Engineer: The target is a DUF309 domain-containing protein from Mesorhizobium.

Target sequence: MAVAIDEALSSNEFRWGIDLFNHGYYWEAHEAWEPIWHAAKQSTQHRLLFKGLILLAAAGVKLREGKRVAAARHATRAATLFRQVTDLPNRGFEAALGMKTAALAVYAEAAKTSPAVLRESMPGQPEPVFDFILAPKSESG

Starting binder sequence: MMSLKERQVALLRRRVERFAREFGADAARARANSRILIELLKRYGLGEEIADLERELERIARERA

A model of the two together, with the target as the first chain:
């Protein structure tokens, strides 16, 4: 279990949360990342990253419910954590996220003030409310 | 305790059942509304589990017809 922390960002568990988040399943992404967050108690930068992602997913839930104040609170907390990760050892995080953690903080802050663009969809099919995705490995610079 | 596969199947089942409750007992409509999630789950090799759930939902729909 503890040996997996350096492999957590390449795990199917982490990528499942990514797939859910990218397709607007924010509550489900929140649930998918919680076990990884709990398992990361020995690594400050991993705990902060996973908690930030969980908070960002929670902001997505609140945006879908029309609760802008709660969404902004969660997004602000997420952005703070992503900035803290940027100042810690974070080798491999950019590859796993498809962007620098500093950029992720900027996207989280932007979610506070920019309404999501929603498209018509089939009932029960979520539409993403963020204008970015997490794209492992293809965004490394 | 639950494996990733077990959590994924449980998620799909809960979402389908919740939607069916919100829109009545139309399990076929609930399955259609979960199409994106089903497509994601197929990427994780869960085809048999999805097929089992689909059969169960069709059985429920027939019993309520």
């Amino acid at each position: 279990m503890a040996v997996a922390i350096d492999e957590a960002l390449s795990s199917n568990e982490f990528r499942w949360g990514i797939d859910l988040f990218n397709h607007g399943y924010y509550w489900e992404a929140h649930e998918a990342w919680e076990p990884i967050w709990h398992a990361a108690k020995q690594s400050t930068q991993h705990r902060l990253l996973f908690k930030g992602l969980i908070l960002l997913a929670a902001a997505g839930v609140k945006l879908r419910e029309g609760k802008r104040v709660a969404a902004a609170r969660h997004a602000t907390r997420a952005a703070t954590l992503f900035r803290q990760v940027t100042d810690l050892p974070n080798r491999g995080f950019e590859a796993a996220l498809g962007m620098k953690t500093a950029a992720l903080a900027v996207y989280a802050e932007a979610a506070k003030t920019s309404p999501a663009v929603l498209r018509e969809s089939m009932p029960g099919q979520p539409e993403p409310v963020f204008d970015f995705i997490l794209a492992p490995k293809s965004e490394s610079g | 305790m639950m494996s990733l596969k077990e959590r994924q199947v449980a998620l799909l089942r809960r979402r389908v059942e919740r939607f069916a409750r919100e829109f009545g007992a139309d399990a076929a409509r609930a399955r259609a509304n979960s199409r994106i999630l089903i497509e994601l789950l197929k990427r994780y090799g869960l085809g048999e589990e999805i097929a089992d759930l689909e059969r169960e939902l069709e059985r429920i729909a027939r019993e309520r017809a």

Analyst: All structures and binding outcomes here are computed predictions, not laboratory measurements.

Engineer: What does Leu40→Asn + Tyr44→Trp do in the binder's second helix?

Analyst: Predicted binding is much weaker, and the mutant has no reliable placement on the target. In the starting design, Leu40 rests against the target's Asp19 and His23. Tyr44 lies against target Asn12 and Trp16 and hydrogen-bonds to Asp19 and the backbone of Arg15 and Trp16. Asparagine offers less nonpolar surface and tryptophan lacks the hydroxyl, so either could be responsible. The starting design remains the baseline.

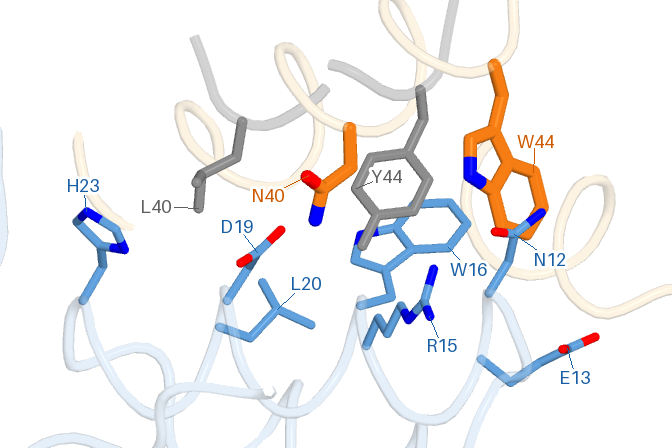
Leu40→Asn + Tyr44→Trp near target Trp16, Asp19 and His23, with old side chains in gray, new ones in orange and target residues in blue. Dashes in these pictures mark polar contacts in a single prediction; the text goes by what most predictions agree on, which may be fewer bonds.

Engineer: What about Gln8→Phe, in the binder's first helix?

Analyst: It is computed to be strongly unfavorable. Gln8 sits against the target's Trp16, and with phenylalanine the binder finds no dependable position. An aromatic partner for tryptophan sounds attractive, but a rigid ring may not fit where a flexible amide does.

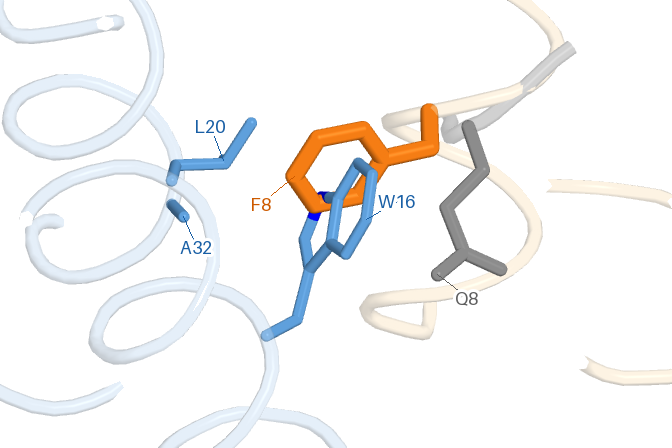
Gln8→Phe, overlaid on the baseline pose, with target Trp16, Leu20 and Ala32.

Engineer: And Gln8→Tyr?

Analyst: Computed binding drops sharply here too, leaving no trustworthy arrangement. Adding a hydroxyl to the ring evidently does not replace what glutamine provides beside target Trp16.

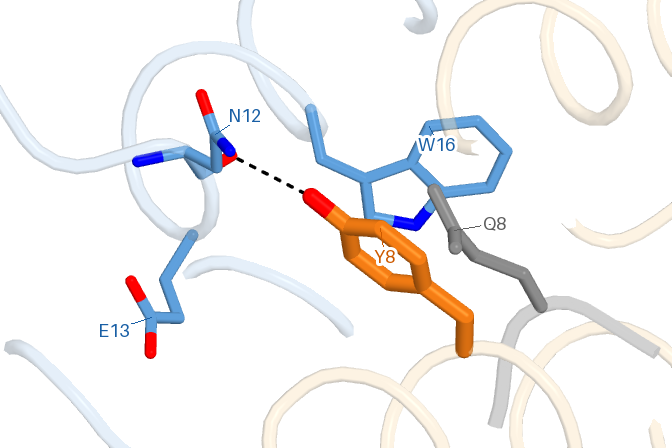
Gln8→Tyr with target Asn12, Glu13 and Trp16.

Engineer: How does a smaller residue fare, with Gln8→Asp?

Analyst: Predicted affinity is far lower, and the docking is again uncertain. Excess bulk therefore cannot be the whole story. Aspartate is shorter and charged, so it may cover target Trp16 poorly while being costly to shield from water.

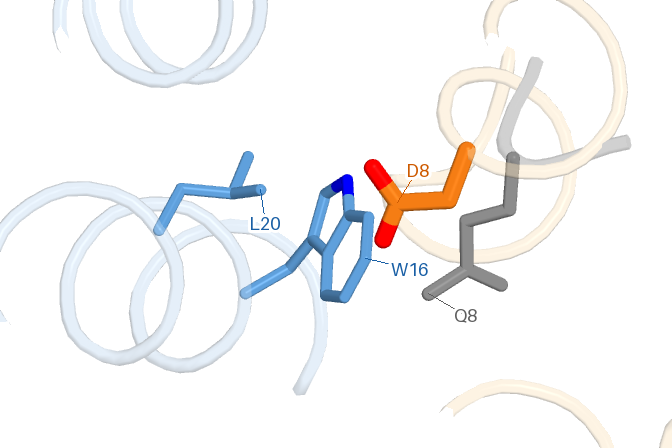
Gln8→Asp, superimposed on the baseline pose, with target Trp16 and Leu20.

Engineer: What happens with Leu4→Pro + Arg14→Lys, both in the first helix?

Analyst: The pair is expected to hurt badly, and no convincing complex emerges. In the baseline, binder Leu4 nestles against target Asn12, Glu13 and Trp16, while binder Arg14 has no consistent partner. Proline would shorten that nonpolar contact and could distort the start of the helix. That makes it the likelier cause, though the substitutions are not separated.

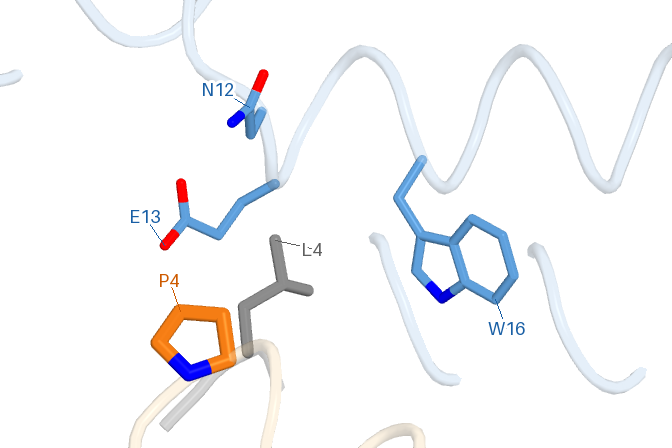
Leu4→Pro, placed on the baseline pose, with target Asn12, Glu13 and Trp16.

Engineer: What about Phe23→Pro + Arg43→Gly, in the binder's loop and second helix?

Analyst: Predicted binding is stronger, and this mutant becomes the baseline. Position 23 has no lasting target contact before or after. Arg43 only grazes target Asp19, and glycine makes no steady contact in this mutant. The binder shifts on the target, and its Arg15 loses a hydrogen bond to the backbone of target Gly124. These contacts do not explain the gain. A stiffer loop or extra room at position 43 might allow a better fit, but neither substitution can be credited alone.

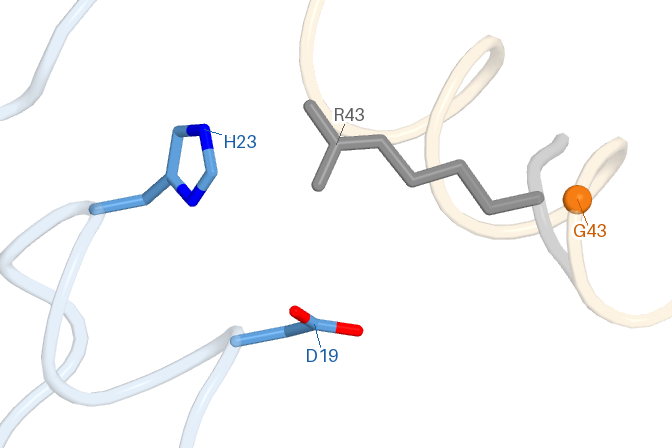
Arg43→Gly with target Asp19 and His23.

Engineer: With those two carried forward, what does Tyr44→Ala do?

Analyst: Computed binding goes down steeply, with no settled pose. Alanine removes both the ring that meets target Asn12 and Trp16 and the hydroxyl available to Asp19 and the nearby backbone. Since nothing else changes, this points to binder Tyr44 as an anchor.

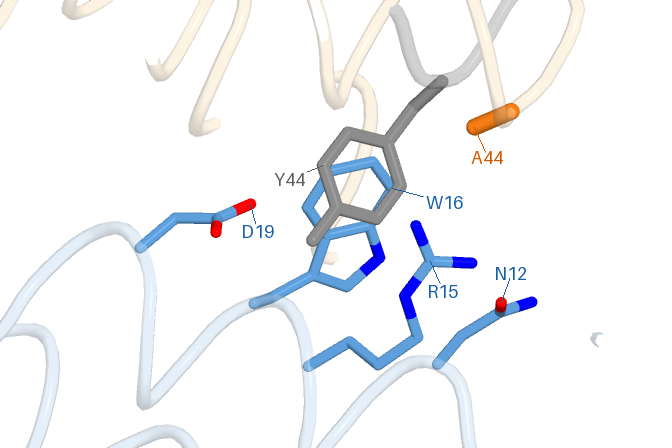
Tyr44→Ala with target Asn12, Arg15, Trp16 and Asp19.

Engineer: And Gln8→Ile on this baseline?

Analyst: That is computed to be highly unfavorable, and the binder cannot be placed with confidence. Isoleucine is nonpolar, but it branches close to the backbone and has no amide. The spot beside target Trp16 seems to need glutamine's particular mix of reach, flexibility and neutral polarity.

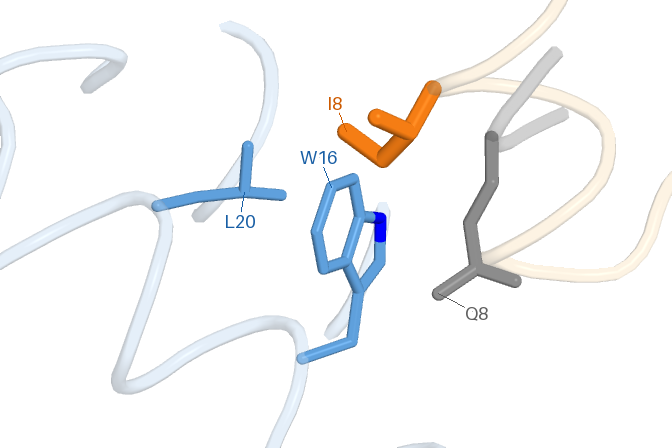
Gln8→Ile, overlaid on the baseline pose, with target Trp16 and Leu20.

Engineer: What comes of Glu39→Arg, in the second helix?

Analyst: Predicted affinity is higher, so Arg39 joins the baseline. Glu39 has no regular contact with the target, whereas arginine just brushes His23. Binder Arg15 also regains its hydrogen bond to the backbone of target Gly124. The new contact is slight, so the benefit may be indirect, perhaps from replacing a negative charge with a positive one in the general vicinity of target Asp19.

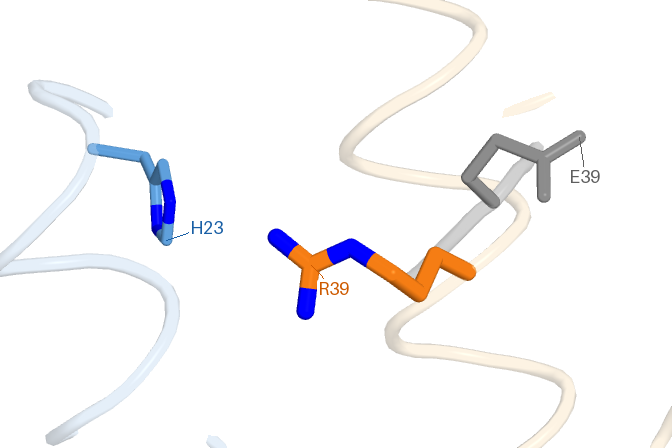
Glu39→Arg with target His23.

Engineer: How does Gln8→Tyr behave now that the baseline has changed?

Analyst: Predicted binding is once more far weaker. Binder Gln8 still leans on target Trp16, and tyrosine again leaves the complex poorly defined. The changes elsewhere have not made this position accept a tyrosine.

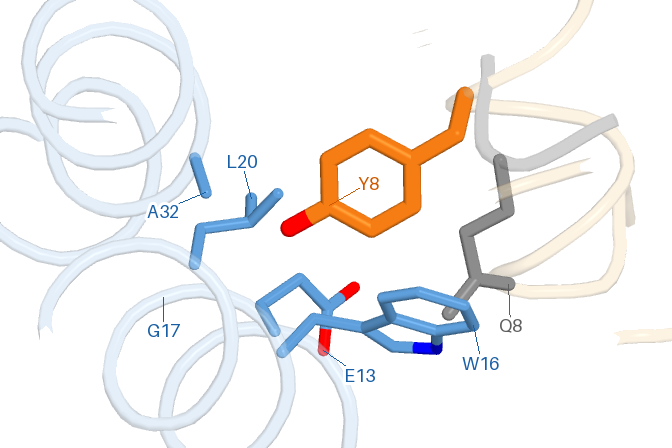
Gln8→Tyr with target Glu13, Trp16, Gly17 and Leu20.

Engineer: What about Tyr44→His?

Analyst: It is expected to hurt severely, and no credible binding position remains. Tyr44 now lies against target Asn12, Arg15 and Trp16, with its hydrogen bonds intact. Histidine is aromatic and can hydrogen-bond, but it is shorter and probably cannot reach the same partners.

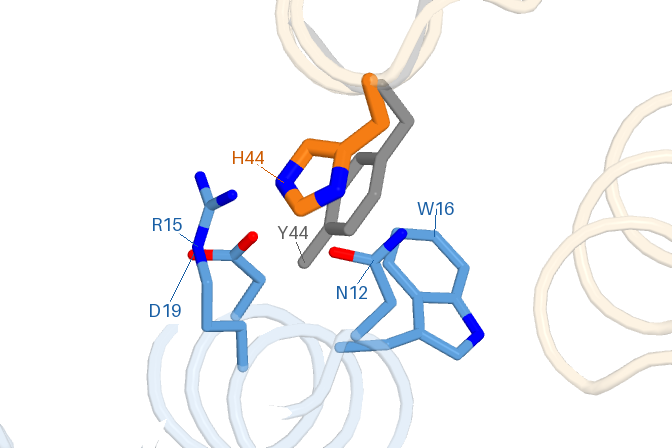
Tyr44→His, superimposed on the baseline pose, with target Asn12, Arg15, Trp16 and Asp19.

Engineer: And Leu11→Lys + Tyr44→Phe, one in each helix?

Analyst: Together they send computed binding far down, without a reliable pose. Binder Leu11 covers target Trp16, Tyr25 and Glu28. Lysine could in principle pair with Glu28, but it would bring a charge into a largely aromatic patch. Phenylalanine keeps the ring at position 44 but gives up its side-chain hydrogen bonding. Both losses are plausible, so this does not isolate the hydroxyl's value.

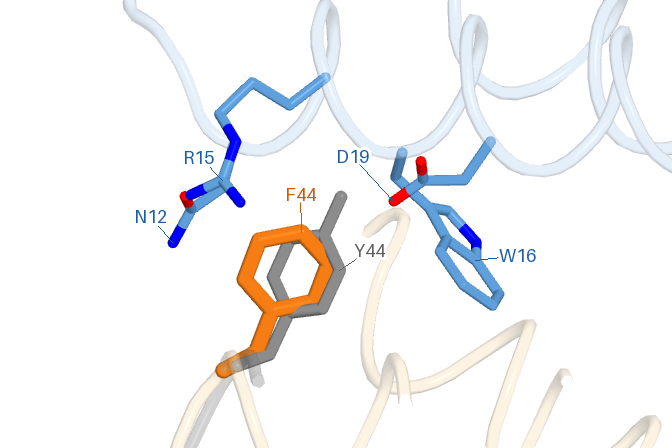
Tyr44→Phe, placed on the baseline pose, with target Asn12, Arg15, Trp16 and Asp19.

Engineer: What does Arg15→Glu do in the binder's first helix?

Analyst: The charge reversal is computed to be favorable, and it is carried into the baseline. The arginine lies against target Tyr25 and Pro126 and bonds to the Gly124 backbone. Glutamate keeps only the Tyr25 contact, but adds a hydrogen bond to that residue.

Elsewhere, binder Arg14 forms a salt bridge with target Glu28, and binder Leu40 gains contact with target Trp16. Binder Arg18 lets go of target Pro123 and Gly124, and binder Asn33 leaves target Pro126. I infer that the gains on the target's helices and Tyr25 outweigh the lost contacts with that loop.

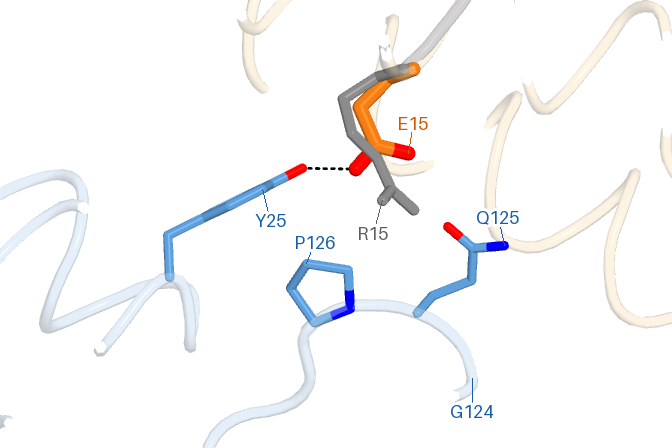
Arg15→Glu with target Tyr25, Gly124, Gln125 and Pro126.

Engineer: From there, what about Leu4→Trp + Glu15→Gln?

Analyst: Predicted affinity is much lower, and the binder's placement becomes uncertain. Tryptophan may be too large for the space Leu4 fills against target Asn12, Glu13 and Trp16. Glutamine keeps the length of binder Glu15 but lacks its charge, which could weaken the hydrogen bond to target Tyr25. Their separate effects are unknown.

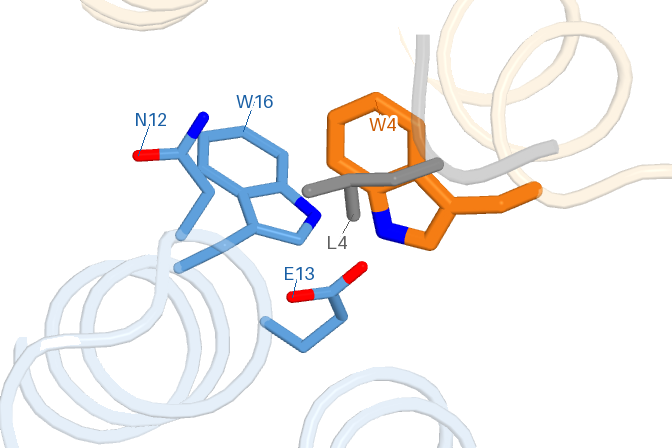
Leu4→Trp with target Asn12, Glu13 and Trp16.

Engineer: How does Tyr44→Met fare?

Analyst: Predicted binding is weaker, though the drop is milder than for the other mutants at this position. Methionine still rests on target Asn12 and Trp16, but loses the contact with target Arg15 and all of tyrosine's hydrogen bonds. Binder Leu11 also slips off Trp16. A flexible nonpolar chain seems able to fill part of the site without replacing its polar interactions, so Tyr44 stays.

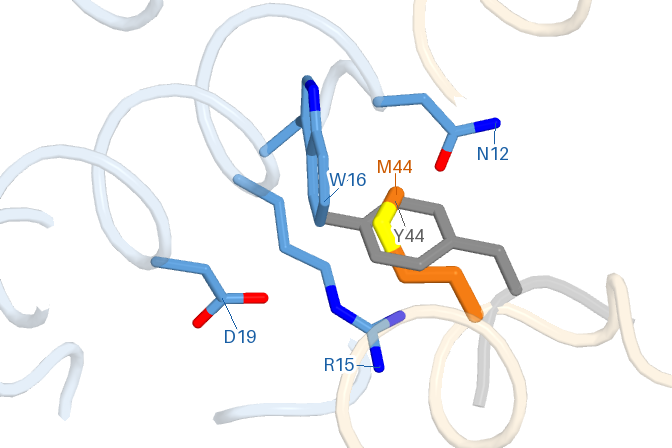
Tyr44→Met with target Asn12, Arg15, Trp16 and Asp19.

Engineer: And Ser34→Ala, in the second helix?

Analyst: Computed binding is essentially unchanged. Neither serine nor alanine has a steady contact with the target, which fits the lack of an effect. The baseline keeps Ser34.

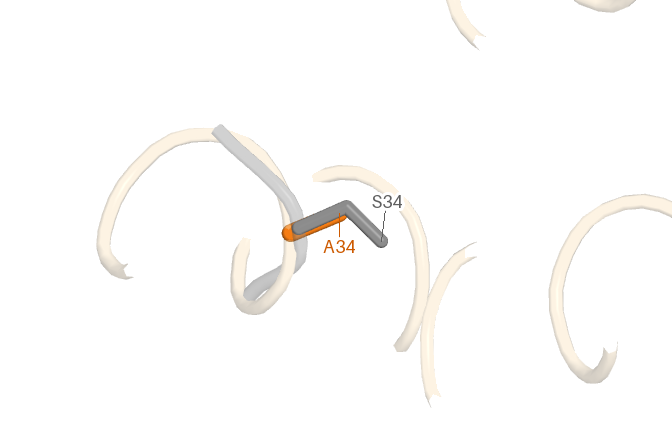
Ser34→Ala, with no target residue close enough to be drawn.

Engineer: Which design comes out best overall?

Analyst: The one carrying Arg15→Glu + Phe23→Pro + Glu39→Arg + Arg43→Gly. Its predicted binding is far stronger than the starting design's, and its interface is modelled with confidence.

Final binder sequence: MMSLKERQVALLRREVERFAREPGADAARARANSRILIRLLKGYGLGEEIADLERELERIARERA

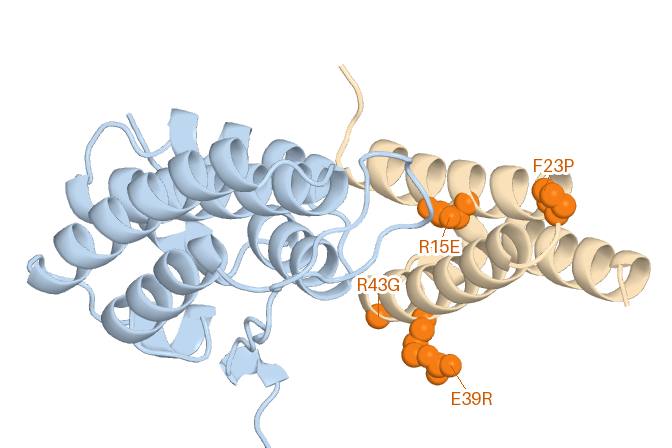
The whole final complex, with the target in pale blue, the binder in pale orange and the side chains that differ from the start as orange spheres.

Engineer: So what does this target want from a binder?

Analyst: The predictions favor surrounding target Trp16 with binder Leu4, Gln8, Leu11, Leu40, Leu41 and Tyr44. Tyrosine at 44 is preferred over every alternative tried, probably because it combines ring packing with hydrogen bonds to target Asp19 and the nearby backbone. Position 8 favors glutamine over aromatic, branched or short acidic replacements. Leucine looks the safest choice at 4, 11 and 40, although those positions change only in paired substitutions.

Around that core, the predictions favor binder Glu15 hydrogen-bonding to target Tyr25, binder Arg14 pairing with target Glu28, and arginine at 39 near target His23. Binder Ile36 and Leu37 add nonpolar contact with target His23 and Tyr25, respectively. Pro23 and Gly43 are supported only as a pair, and in the final complex the Gly43 backbone hydrogen-bonds to target Arg15. Contacts with the target loop around Gly124 appear negotiable.

What the predictions argue against is disturbing the side chains around target Trp16, whether by adding bulk, introducing charge or removing hydrogen bonds. The computed gains all come from substitutions outside that core.